# VH and VL Mutations Against a DUF721 Domain-Containing Protein

The target is a DUF721 domain-containing protein from a Saprospirales bacterium, shown here in a sequence that may be one domain of it.

Target sequence: MFHKKYNDRKISEVLDEFIQKNKRIQIHHELKLIQDAWKSEMGDMINGYTSKFFIKHGKLEITLTSAPLRAELSMSKPKVIKLLNEKIGYHIIKEIVLR

Starting antibody Fv, VH and VL: VH: EVQLVESGGGLVQPGGSLRLSCAASGFTKTFDIMHWVRQAPGKGLEWVASIVDLLDNTYYADSVKGRFTISADTSKNTAYLQMNSLRAEDTAVYYCARNSDYNPYLMDYWGQGTLVTVSS VL: DIQMTQSPSSLSASVGDRVTITCRASQSISSYLAWYQQKPGKAPKLLIYSASSLQSGVPSRFSGSRSGTDFTLTISSLQPEDFATYYCQQALSYPLTFGQGTKVEIK

A model of the two together, with the target as the first chain:
Amino acid sequence: MFHKKYNDRKISEVLDEFIQKNKRIQIHHELKLIQDAWKSEMGDMINGYTSKFFIKHGKLEITLTSAPLRAELSMSKPKVIKLLNEKIGYHIIKEIVLR
Amino acid sequence: EVQLVESGGGLVQPGGSLRLSCAASGFTKTFDIMHWVRQAPGKGLEWVASIVDLLDNTYYADSVKGRFTISADTSKNTAYLQMNSLRAEDTAVYYCARNSDYNPYLMDYWGQGTLVTVSS
Amino acid sequence: DIQMTQSPSSLSASVGDRVTITCRASQSISSYLAWYQQKPGKAPKLLIYSASSLQSGVPSRFSGSRSGTDFTLTISSLQPEDFATYYCQQALSYPLTFGQGTKVEIK
């Protein structure tokens, strides 16, 4: 009787995988743009205290190891968003969370 | 080398106005905070106001809110303190200071100060 | 607002003495505390940042420590140039606040 290794996948599964790969590539590209803008615009002190970046659906999470710096930047989130997006040239960032 | 020079102090009557300047050199312009700290004769240090140059955020001590305005001109690397409705208790040496590389609220560069005397 | 209570207000000491000045915060400030030295007619000079880190160019006889909300500046062997007024400052949040100062005078 029929004993084939079943290796084909439904077209919907292949499309889902393609979409997920493109999302990961886009996120990686966006993070690179954001990290480069942050490095150039924020200076050595802020960059010395910045440990992690994460973005999902335009929500940028930045981890800062200085509570005073986190407090200061939290007072001006809209200005930080504007500064970074203008440097990037695209409106990638919609919201910032400072941790 | 970082250098801060205050100017604009003097004698003024109660209710009068003065504008202090703090000219800075040797700093990068990416993220700087300029602070004004005052010291009345024979008294301790009192923080007055701060401005975050890049973000244009301003902060004031309660004793000066509504009367003093801090500003900056990044093209001249200069901070200003506009002092209105001056009172006798505003008599002090006014120092400008800039943030340290380690904490935005620390002051590791200070000017030599400018004297403001508010007297009838 | 975070209040900084500094003690003593003044002290007299001799060259070579060990000097200790204390500062207490009204609430937790973690290690976000600085010590300044001020000589008459001069601007303050940063000595210690982050409670215990020595600013560049400051002699090793100066040290800082923290226990909870209590902070200490120690001069291990007082020198003639150390006669000054010392201030603590919290560096956590606005309004920025200083202790009232401690004048160290020659005995």
């Amino acid at each position: 009787m029929f004993h084939k290794k079943y290796n084909d996948r439904k077209i919907s599964e292949v499309l889902d995988e393609f979409i997920q790969k493109n999302k990961r590539i886009q996120i990686h590209h966006e993070l690179k743009l954001i990290q480069d803008a942050w490095k150039s615009e924020m200076g050595d002190m802020i960059n010395g205290y910045t440990s992690k970046f994460f973005i999902k659906h335009g929500k940028l999470e930045i981890t800062l190891t200085s509570a005073p710096l986190r407090a200061e930047l939290s007072m001006s989130k809209p200005k930080v968003i504007k500064l970074l997006n203008e440097k990037i040239g695209y409106h990638i960032i919609k919201e910032i969370v400072l941790r | 080398e970082v250098q801060l020079v205050e100017s604009g102090g003097g004698l003024v009557q109660p209710g009068g106005s003065l504008r202090l300047s703090c000219a800075a050199s040797g700093f990068t312009k990416t993220f700087d905070i300029m602070h004004w700290v005052r010291q009345a004769p024979g008294k301790g240090l009192e923080w007055v106001a701060s401005i975050v140059d890049l973000l244009d955020n301003t902060y004031y001590a309660d004793s000066v809110k509504g009367r003093f305005t801090i500003s900056a001109d990044t093209s001249k690397n200069t901070a200003y303190l506009q002092m209105n409705s001056l009172r006798a208790e505003d008599t002090a040496v006014y120092y400008c200071a800039r943030n340290s590389d380690y904490n935005p609220y620390l002051m590791d560069y200070w000017g030599q100060g400018t004297l403001v005397t508010v007297s009838s | 607002d975070i209040q900084m209570t500094q003690s003593p207000s003044s002290l007299s000491a001799s060259v070579g003495d060990r000097v200790t000045i204390t500062c207490r915060a009204s609430q937790s400030i973690s290690s976000y505390l600085a010590w300044y030295q001020q000589k008459p007619g001069k601007a303050p000079k940063l000595l210690i940042y982050s409670a215990s880190s020595l600013q560049s160019g400051v002699p090793s006889r100066f040290s800082g420590s923290r226990s909870g909300t209590d902070f200490t500046l120690t001069i291990s062997s007082l020198q003639p140039e150390d006669f000054a007024t010392y201030y603590c400052q919290q560096a956590l949040s606005y309004p920025l606040t200083f202790g009232q100062g401690t004048k160290v005078e020659i005995k």

Every structure and every binding effect described here is computed, not measured in a laboratory. Residues are numbered sequentially along each chain.

## VH F31V with VH V52Y

F31 sits in CDR-H1 and V52 in CDR-H2. The starting design has no reliably predicted placement on the target, so no contacts can be assigned to either residue. Does predicted binding survive F31V and V52Y intact?

Yes, roughly intact: the pair is predicted to bind about as well as the start. The variant's placement is just as uncertain, so the contacts cannot say why trading one aromatic ring for another at a different position changes so little. The starting design remains the working design.

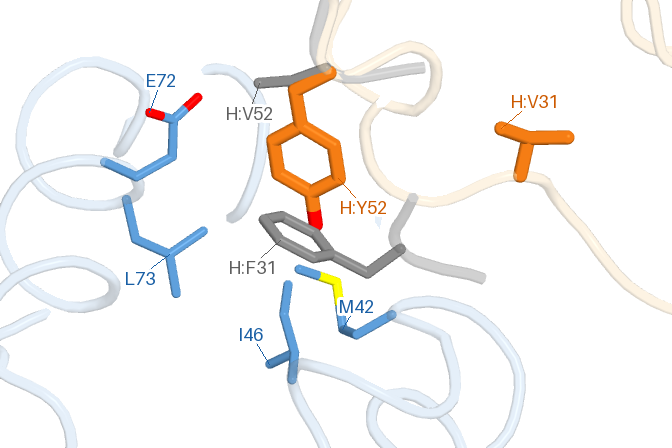
VH F31V and V52Y, with the old binder laid onto the new pose: old side chains are gray, new ones orange, and target residues M42, I46, E72 and L73 blue. Here and below, any dashes link polar atoms that lie close in one sampled model; a bond that most other predictions lack is treated as absent in the text.

## VH Y102H with VH N103D

Both positions lie in CDR-H3, and neither Y102 nor N103 has a contact that can be trusted beforehand. Would you expect Y102H and N103D together to destabilise the binder–target complex?

No, the complex is likely stabilised, by a plain margin. The model now settles on a placement, in which the backbone of H102 hydrogen-bonds to target Y49 and D103 makes only slight contact with target M45, Y49 and P68. Because H102 bonds through its backbone, the benefit of its new side chain is not explained, and the pair cannot be separated. Both mutations enter the working design.

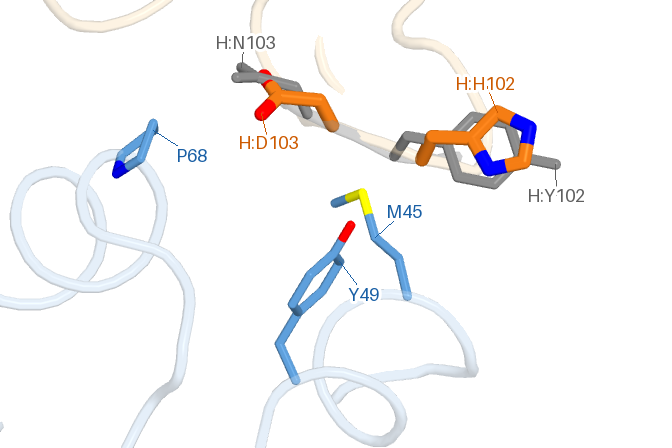
VH Y102H and N103D in close-up, with target residues M45, Y49 and P68.

## VH T30S with VH N57T

T30, in CDR-H1, lightly brushes target E41 and G43. N57, in CDR-H2, does more: its side chain hydrogen-bonds to target E72 and S76. Is the combination of T30S and N57T harmful or helpful to the modelled complex?

Harmful, to a plain degree. The predicted placement is lost, and with it any dependable contact at either position. Threonine offers a single hydroxyl where asparagine has an amide, so it may replace N57's hydrogen bonds poorly, though T30S could share the blame. The working design keeps T30 and N57.

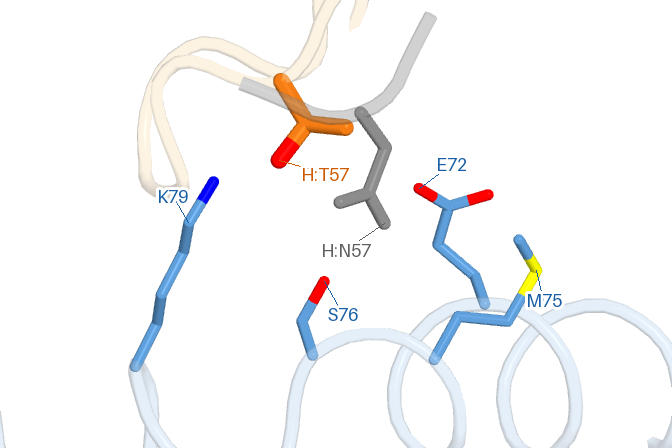
VH N57T in close-up, with target residues E72, M75, S76 and K79.

## VH V52L

V52 sits in CDR-H2 with its side chain against target E72. Does predicted binding survive V52L intact?

Yes, and it improves plainly. L52 still rests on E72, while changes appear elsewhere: VH K29 gains a salt bridge with target D44, VH D32 meets target M45, and VH L55 shifts its contact from target S76 to V80. Leucine's larger side chain may let the loop settle slightly differently, but that is an inference from these shifts. L52 joins the working design.

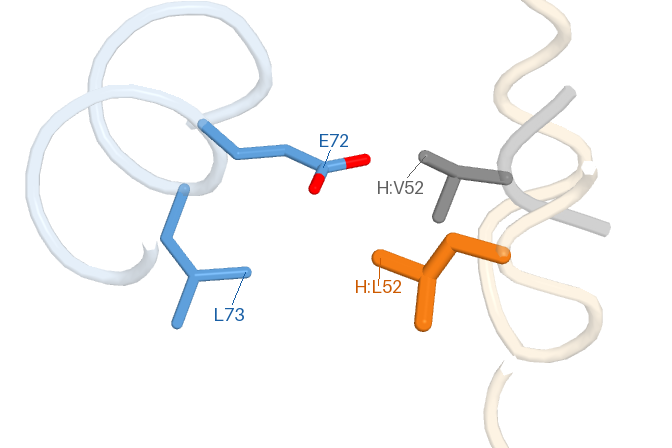
VH V52L in close-up, with target residues E72 and L73.

## VH Y105Q with VL L92F

Y105, in CDR-H3, lies against target P68 and L69, and its side chain hydrogen-bonds to the backbone of P68 and to E72. L92, in CDR-L3, only grazes P68. Would you expect Y105Q and L92F to destabilise the complex?

Yes, the complex is likely destabilised, and by a large margin. No reliable placement remains. Glutamine is polar but has no aromatic ring to lay against P68 and L69, which may be part of the cost; L92F changes at the same time, so the share of each is unknown. The working design retains Y105 and L92.

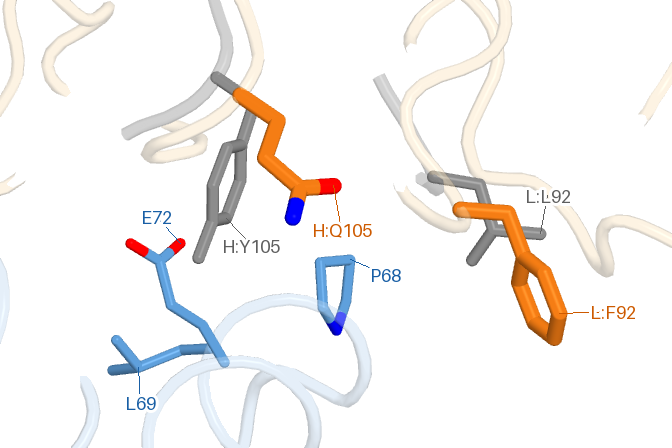
VH Y105Q and VL L92F in close-up, with target residues P68, L69 and E72.

## VL S93E

S93 is in CDR-L3 and has no lasting contact with the target. Is S93E harmful or helpful to the modelled complex?

Harmful, to a plain degree. E93 does not reach the target steadily either, so the contacts do not explain the loss. The mutation adds size and a negative charge, and either might disturb the surroundings. S93 stays in the working design.

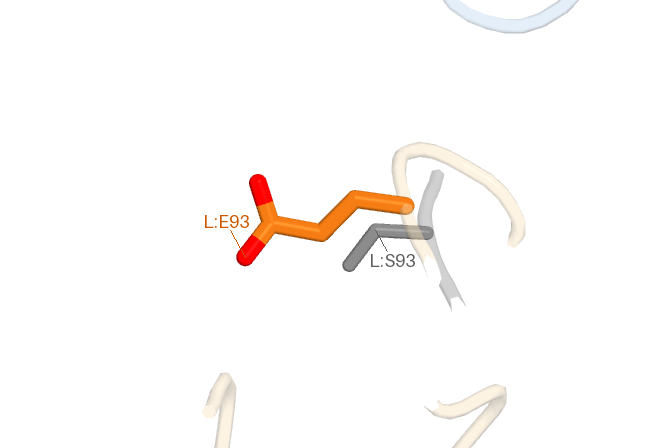
VL S93E in close-up; no target residue is close enough to be drawn.

## VH Y59F with VL Y94A

Y59, in CDR-H2, lies against target E72 and hydrogen-bonds to it. Y94, in CDR-L3, touches the same glutamate only lightly. Does predicted binding survive Y59F and Y94A intact?

No, it weakens greatly, and the predicted placement disappears. Phenylalanine keeps the ring of Y59 but lacks the hydroxyl, so it cannot remake the hydrogen bond to E72. That may contribute, but Y94A removes a whole ring in the same trial and could matter as much. Both tyrosines remain in the working design.

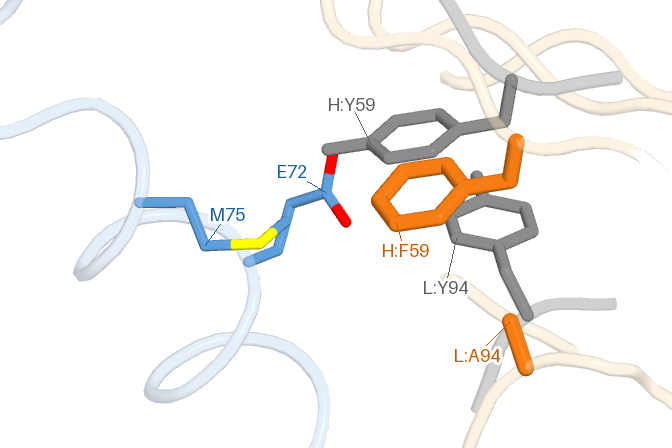
VH Y59F and VL Y94A in close-up, with target residues E72 and M75.

## VH L55D

L55 sits in CDR-H2. Its side chain lies against target K79 and V80, and its backbone hydrogen-bonds to K79. Would you expect L55D to destabilise the complex?

Yes, the complex is likely destabilised, by a large margin, and the model finds no dependable placement. An aspartate could in principle attract the positive charge of K79, yet it is a poor partner for the greasy V80. The result suggests that hydrophobic contact counts for more here. L55 is kept in the working design.

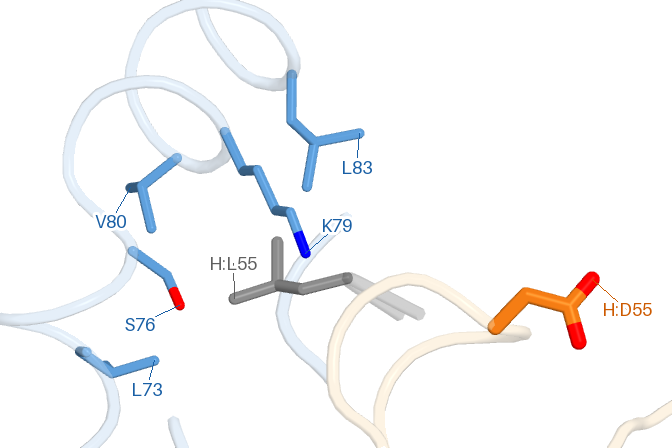
VH L55D, with the variant laid onto the earlier design's pose, and target residues L73, S76, K79, V80 and L83.

## VH Y105L

Y105 is mutated alone this time. In the working design it touches target P68 and L69 and hydrogen-bonds to the P68 backbone and to E72. Is Y105L harmful or helpful to the modelled complex?

Harmful, to a plain degree. L105 still meets P68, but the contact with L69 and both hydrogen bonds are gone; leucine has no polar group in its side chain to make them. Other contacts shift too. VH F31 gains M42 and I46, and VH L55 gains S76, while the K29–D44 salt bridge, the D32–M45 contact and the N57–K79 hydrogen bond vanish. The working design keeps Y105.

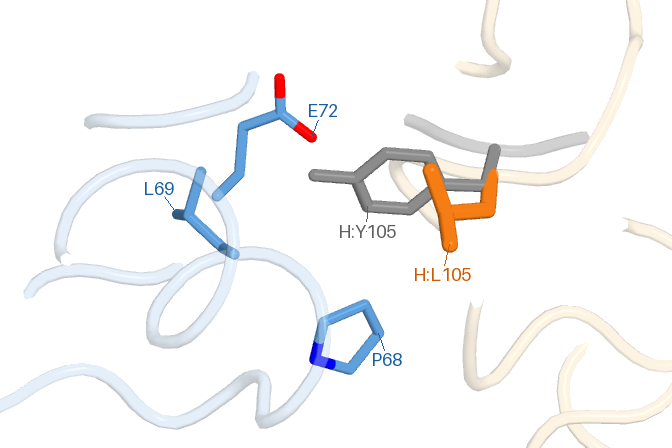
VH Y105L in close-up, with target residues P68, L69 and E72.

## VH L55I with VH H102M

L55 again contributes side-chain contact with target K79 and V80 and a backbone hydrogen bond to K79. H102, in CDR-H3, offers a backbone hydrogen bond to target Y49. Does predicted binding survive L55I and H102M intact?

No, it weakens plainly. M102 keeps the backbone bond to Y49, whereas I55 touches only K79, losing V80 and its own backbone bond. Isoleucine is as hydrophobic as leucine but branches differently, which may fit less well; still, H102M cannot be cleared of blame. L55 and H102 stay in the working design.

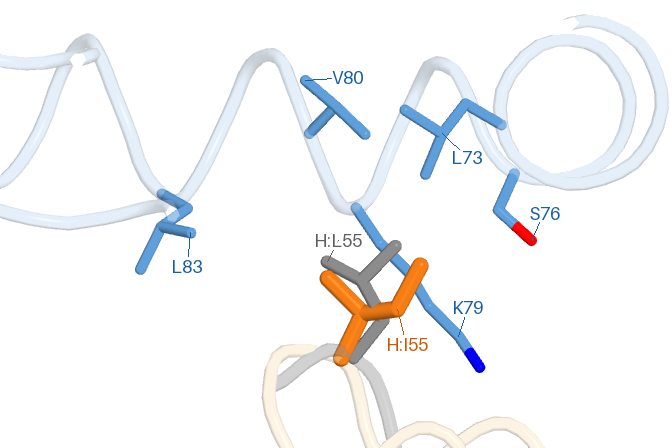
VH L55I in close-up, with target residues L73, S76, K79, V80 and L83.

## VH N57I

In the working design, the N57 side chain in CDR-H2 hydrogen-bonds to target E72, S76 and K79. Would you expect N57I to destabilise the complex?

Yes, the complex is likely destabilised, by a large margin, and the predicted placement is lost. Isoleucine's side chain cannot form hydrogen bonds, so the polar trio it faces would probably go unsatisfied. With no other mutation present, the loss belongs to this position. N57 remains in the working design.

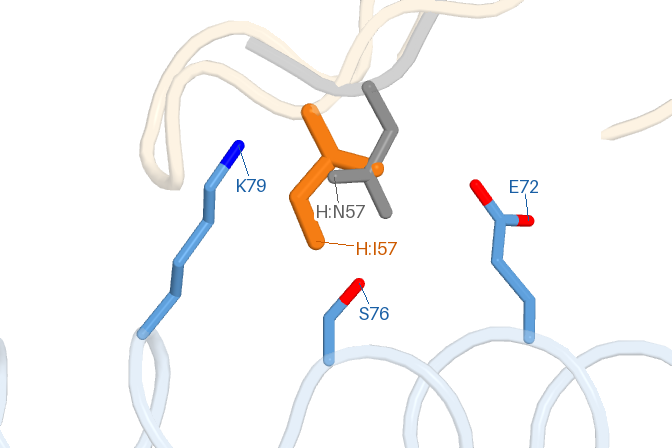
VH N57I in close-up, with target residues E72, S76 and K79.

## VH D32Y

D32 sits in CDR-H1 and touches target M45. Is D32Y harmful or helpful to the modelled complex?

Helpful, and by a large margin. The Y32 side chain hydrogen-bonds to the backbone of target M42, D44 and M45 and lies against M42, G43, M45 and I46. A larger aromatic side chain with a hydroxyl probably suits this mix of methionines and exposed backbone better than a short, charged aspartate. Some contacts are given up: VH K29 no longer lies against D44, and VH D103 and P104 lose theirs with Y49. Y32 enters the working design.

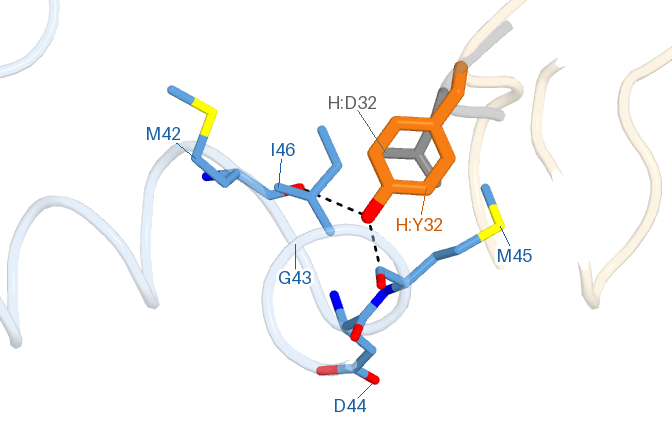
VH D32Y in close-up, with target residues M42, G43, D44, M45 and I46.

## VH L52V with VL L92I

L52, in CDR-H2, rests on target E72. L92, in CDR-L3, lightly touches target A67 and P68. Does predicted binding survive L52V and L92I intact?

No, it weakens greatly. V52 still meets E72 and I92 still grazes P68, so the local changes look small. Farther off, VH K29 loses its salt bridge with D44 and VH Y32 loses its contacts with M42, while VH T30 and F31 pick up G43, M45 and I46. The smaller valine may let CDR-H2 sit differently, but the two mutations cannot be told apart. L52 and L92 stay in the working design.

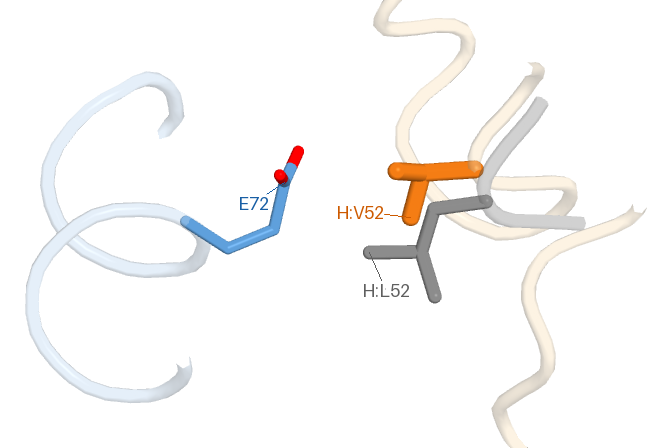
VH L52V in close-up, with target residue E72.

## VH N57L with VH Y59S

Both residues are in CDR-H2. N57 hydrogen-bonds to target E72, S76 and K79; Y59 lies against E72 and hydrogen-bonds to it. Would you expect N57L and Y59S to destabilise the complex?

Yes, the complex is likely destabilised, by a large margin, with no trustworthy placement left. Leucine cannot supply side-chain hydrogen bonds, and serine has no ring, so each mutation plausibly costs something; their shares remain unknown. The working design keeps N57 and Y59.

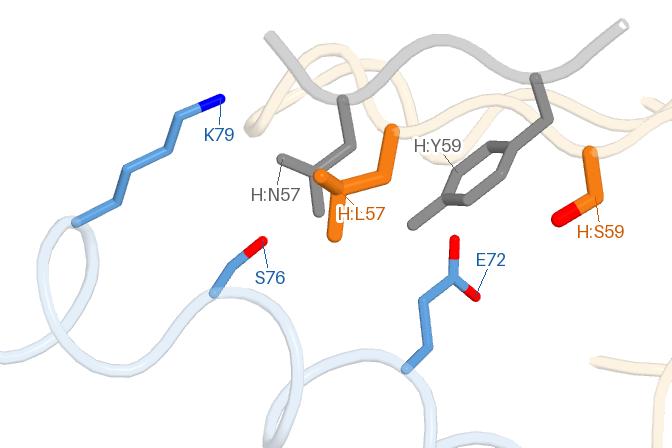
VH N57L and Y59S in close-up, with target residues E72, S76 and K79.

## VH K29R with VH L52H

K29, in CDR-H1, forms a salt bridge with target D44, and L52, in CDR-H2, rests on target E72. Is the combination of K29R and L52H harmful or helpful to the modelled complex?

Harmful, by a large margin, and the placement is no longer reliable. Arginine keeps the positive charge, so charge alone does not explain the loss. Histidine is more polar than leucine and may suit position 52 less well, but the pair leaves this open. K29 and L52 remain in the working design.

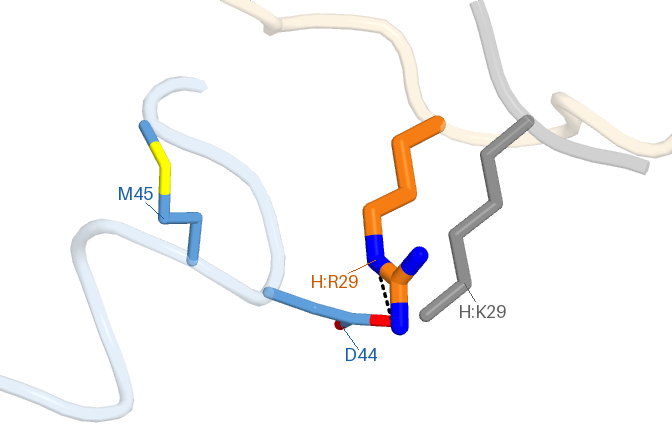
VH K29R in close-up, with target residues D44 and M45.

## VL Y94F

Y94, in CDR-L3, makes only slight contact with target E72. Does predicted binding survive Y94F intact?

No, it weakens greatly, and the placement is lost. The mutation removes just a hydroxyl, which therefore seems to matter, yet so slight a contact does not explain so large an effect. Y94 stays in the working design.

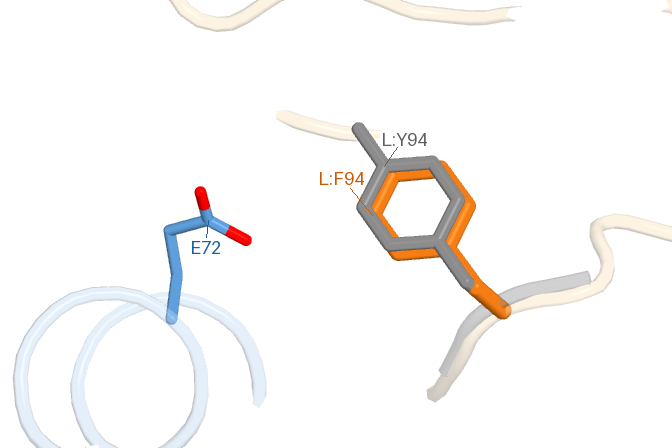
VL Y94F in close-up, with target residue E72.

## VL Y32D

VL Y32 is in CDR-L1. Its side chain hydrogen-bonds to the backbone of target A67 and lies against A67 and P68. Would you expect Y32D to destabilise the complex?

Yes, the complex is likely destabilised, by a large margin, and no dependable placement remains. Aspartate is small and charged, with no ring to cover the nonpolar A67 and P68, which probably accounts for at least part of the loss. The working design keeps VL Y32.

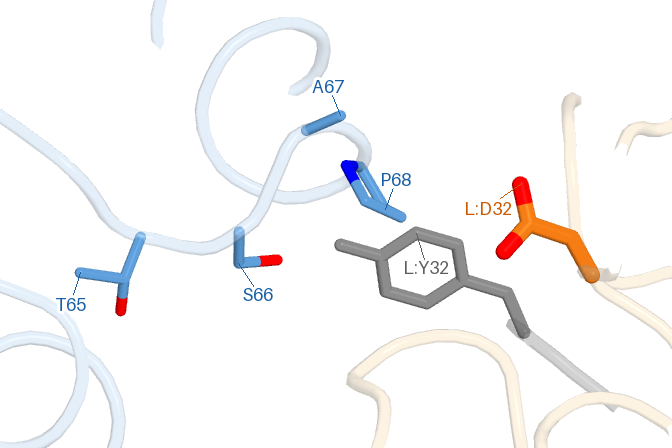
VL Y32D in close-up, with target residues T65, S66, A67 and P68.

## The best design

The best design overall is the one that gains VH D32Y, on top of VH Y102H, N103D and V52L. It is predicted to bind far better than the start, with a confidently modelled interface.

Final design, VH and VL: VH: EVQLVESGGGLVQPGGSLRLSCAASGFTKTFYIMHWVRQAPGKGLEWVASILDLLDNTYYADSVKGRFTISADTSKNTAYLQMNSLRAEDTAVYYCARNSDHDPYLMDYWGQGTLVTVSS VL: DIQMTQSPSSLSASVGDRVTITCRASQSISSYLAWYQQKPGKAPKLLIYSASSLQSGVPSRFSGSRSGTDFTLTISSLQPEDFATYYCQQALSYPLTFGQGTKVEIK

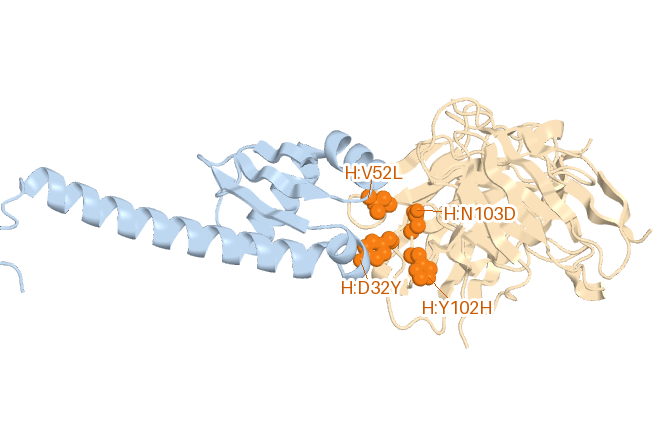
The whole final complex, with the target pale blue, the binder pale orange, and the side chains that differ from the start shown as orange spheres.

## What this target wants from a binder

The predictions favor a binder that pairs hydrophobic contact with well-placed hydrogen bonds across two stretches of the target, E41 to Y49 and T65 to L83.

On the first stretch, VH position 32 favors tyrosine, which covers M42, M45 and I46 and bonds to the backbone there; aspartate does much less. VH K29 adds a salt bridge with D44, though its replacement was tried only alongside another mutation.

On the second, VH position 57 needs a polar side chain that can serve E72, S76 and K79. Isoleucine alone fails badly in the predictions, and threonine and leucine fare poorly in pairs. VH position 105 favors tyrosine, whose ring and hydroxyl both find partners around P68, L69 and E72; leucine alone is worse. VH position 55 wants leucine against K79 and V80, and certainly not aspartate. At VH position 52, leucine beats valine when tested alone. VH Y59 looks valuable for its contact with E72, but it was never mutated by itself.

From VL, Y32 should stay aromatic to cover A67 and P68, and Y94 should keep its hydroxyl, for reasons the contacts leave unclear. A negative charge is best avoided at VH 55, VL 32 and VL 93, even though VL S93 itself does not steadily touch the target.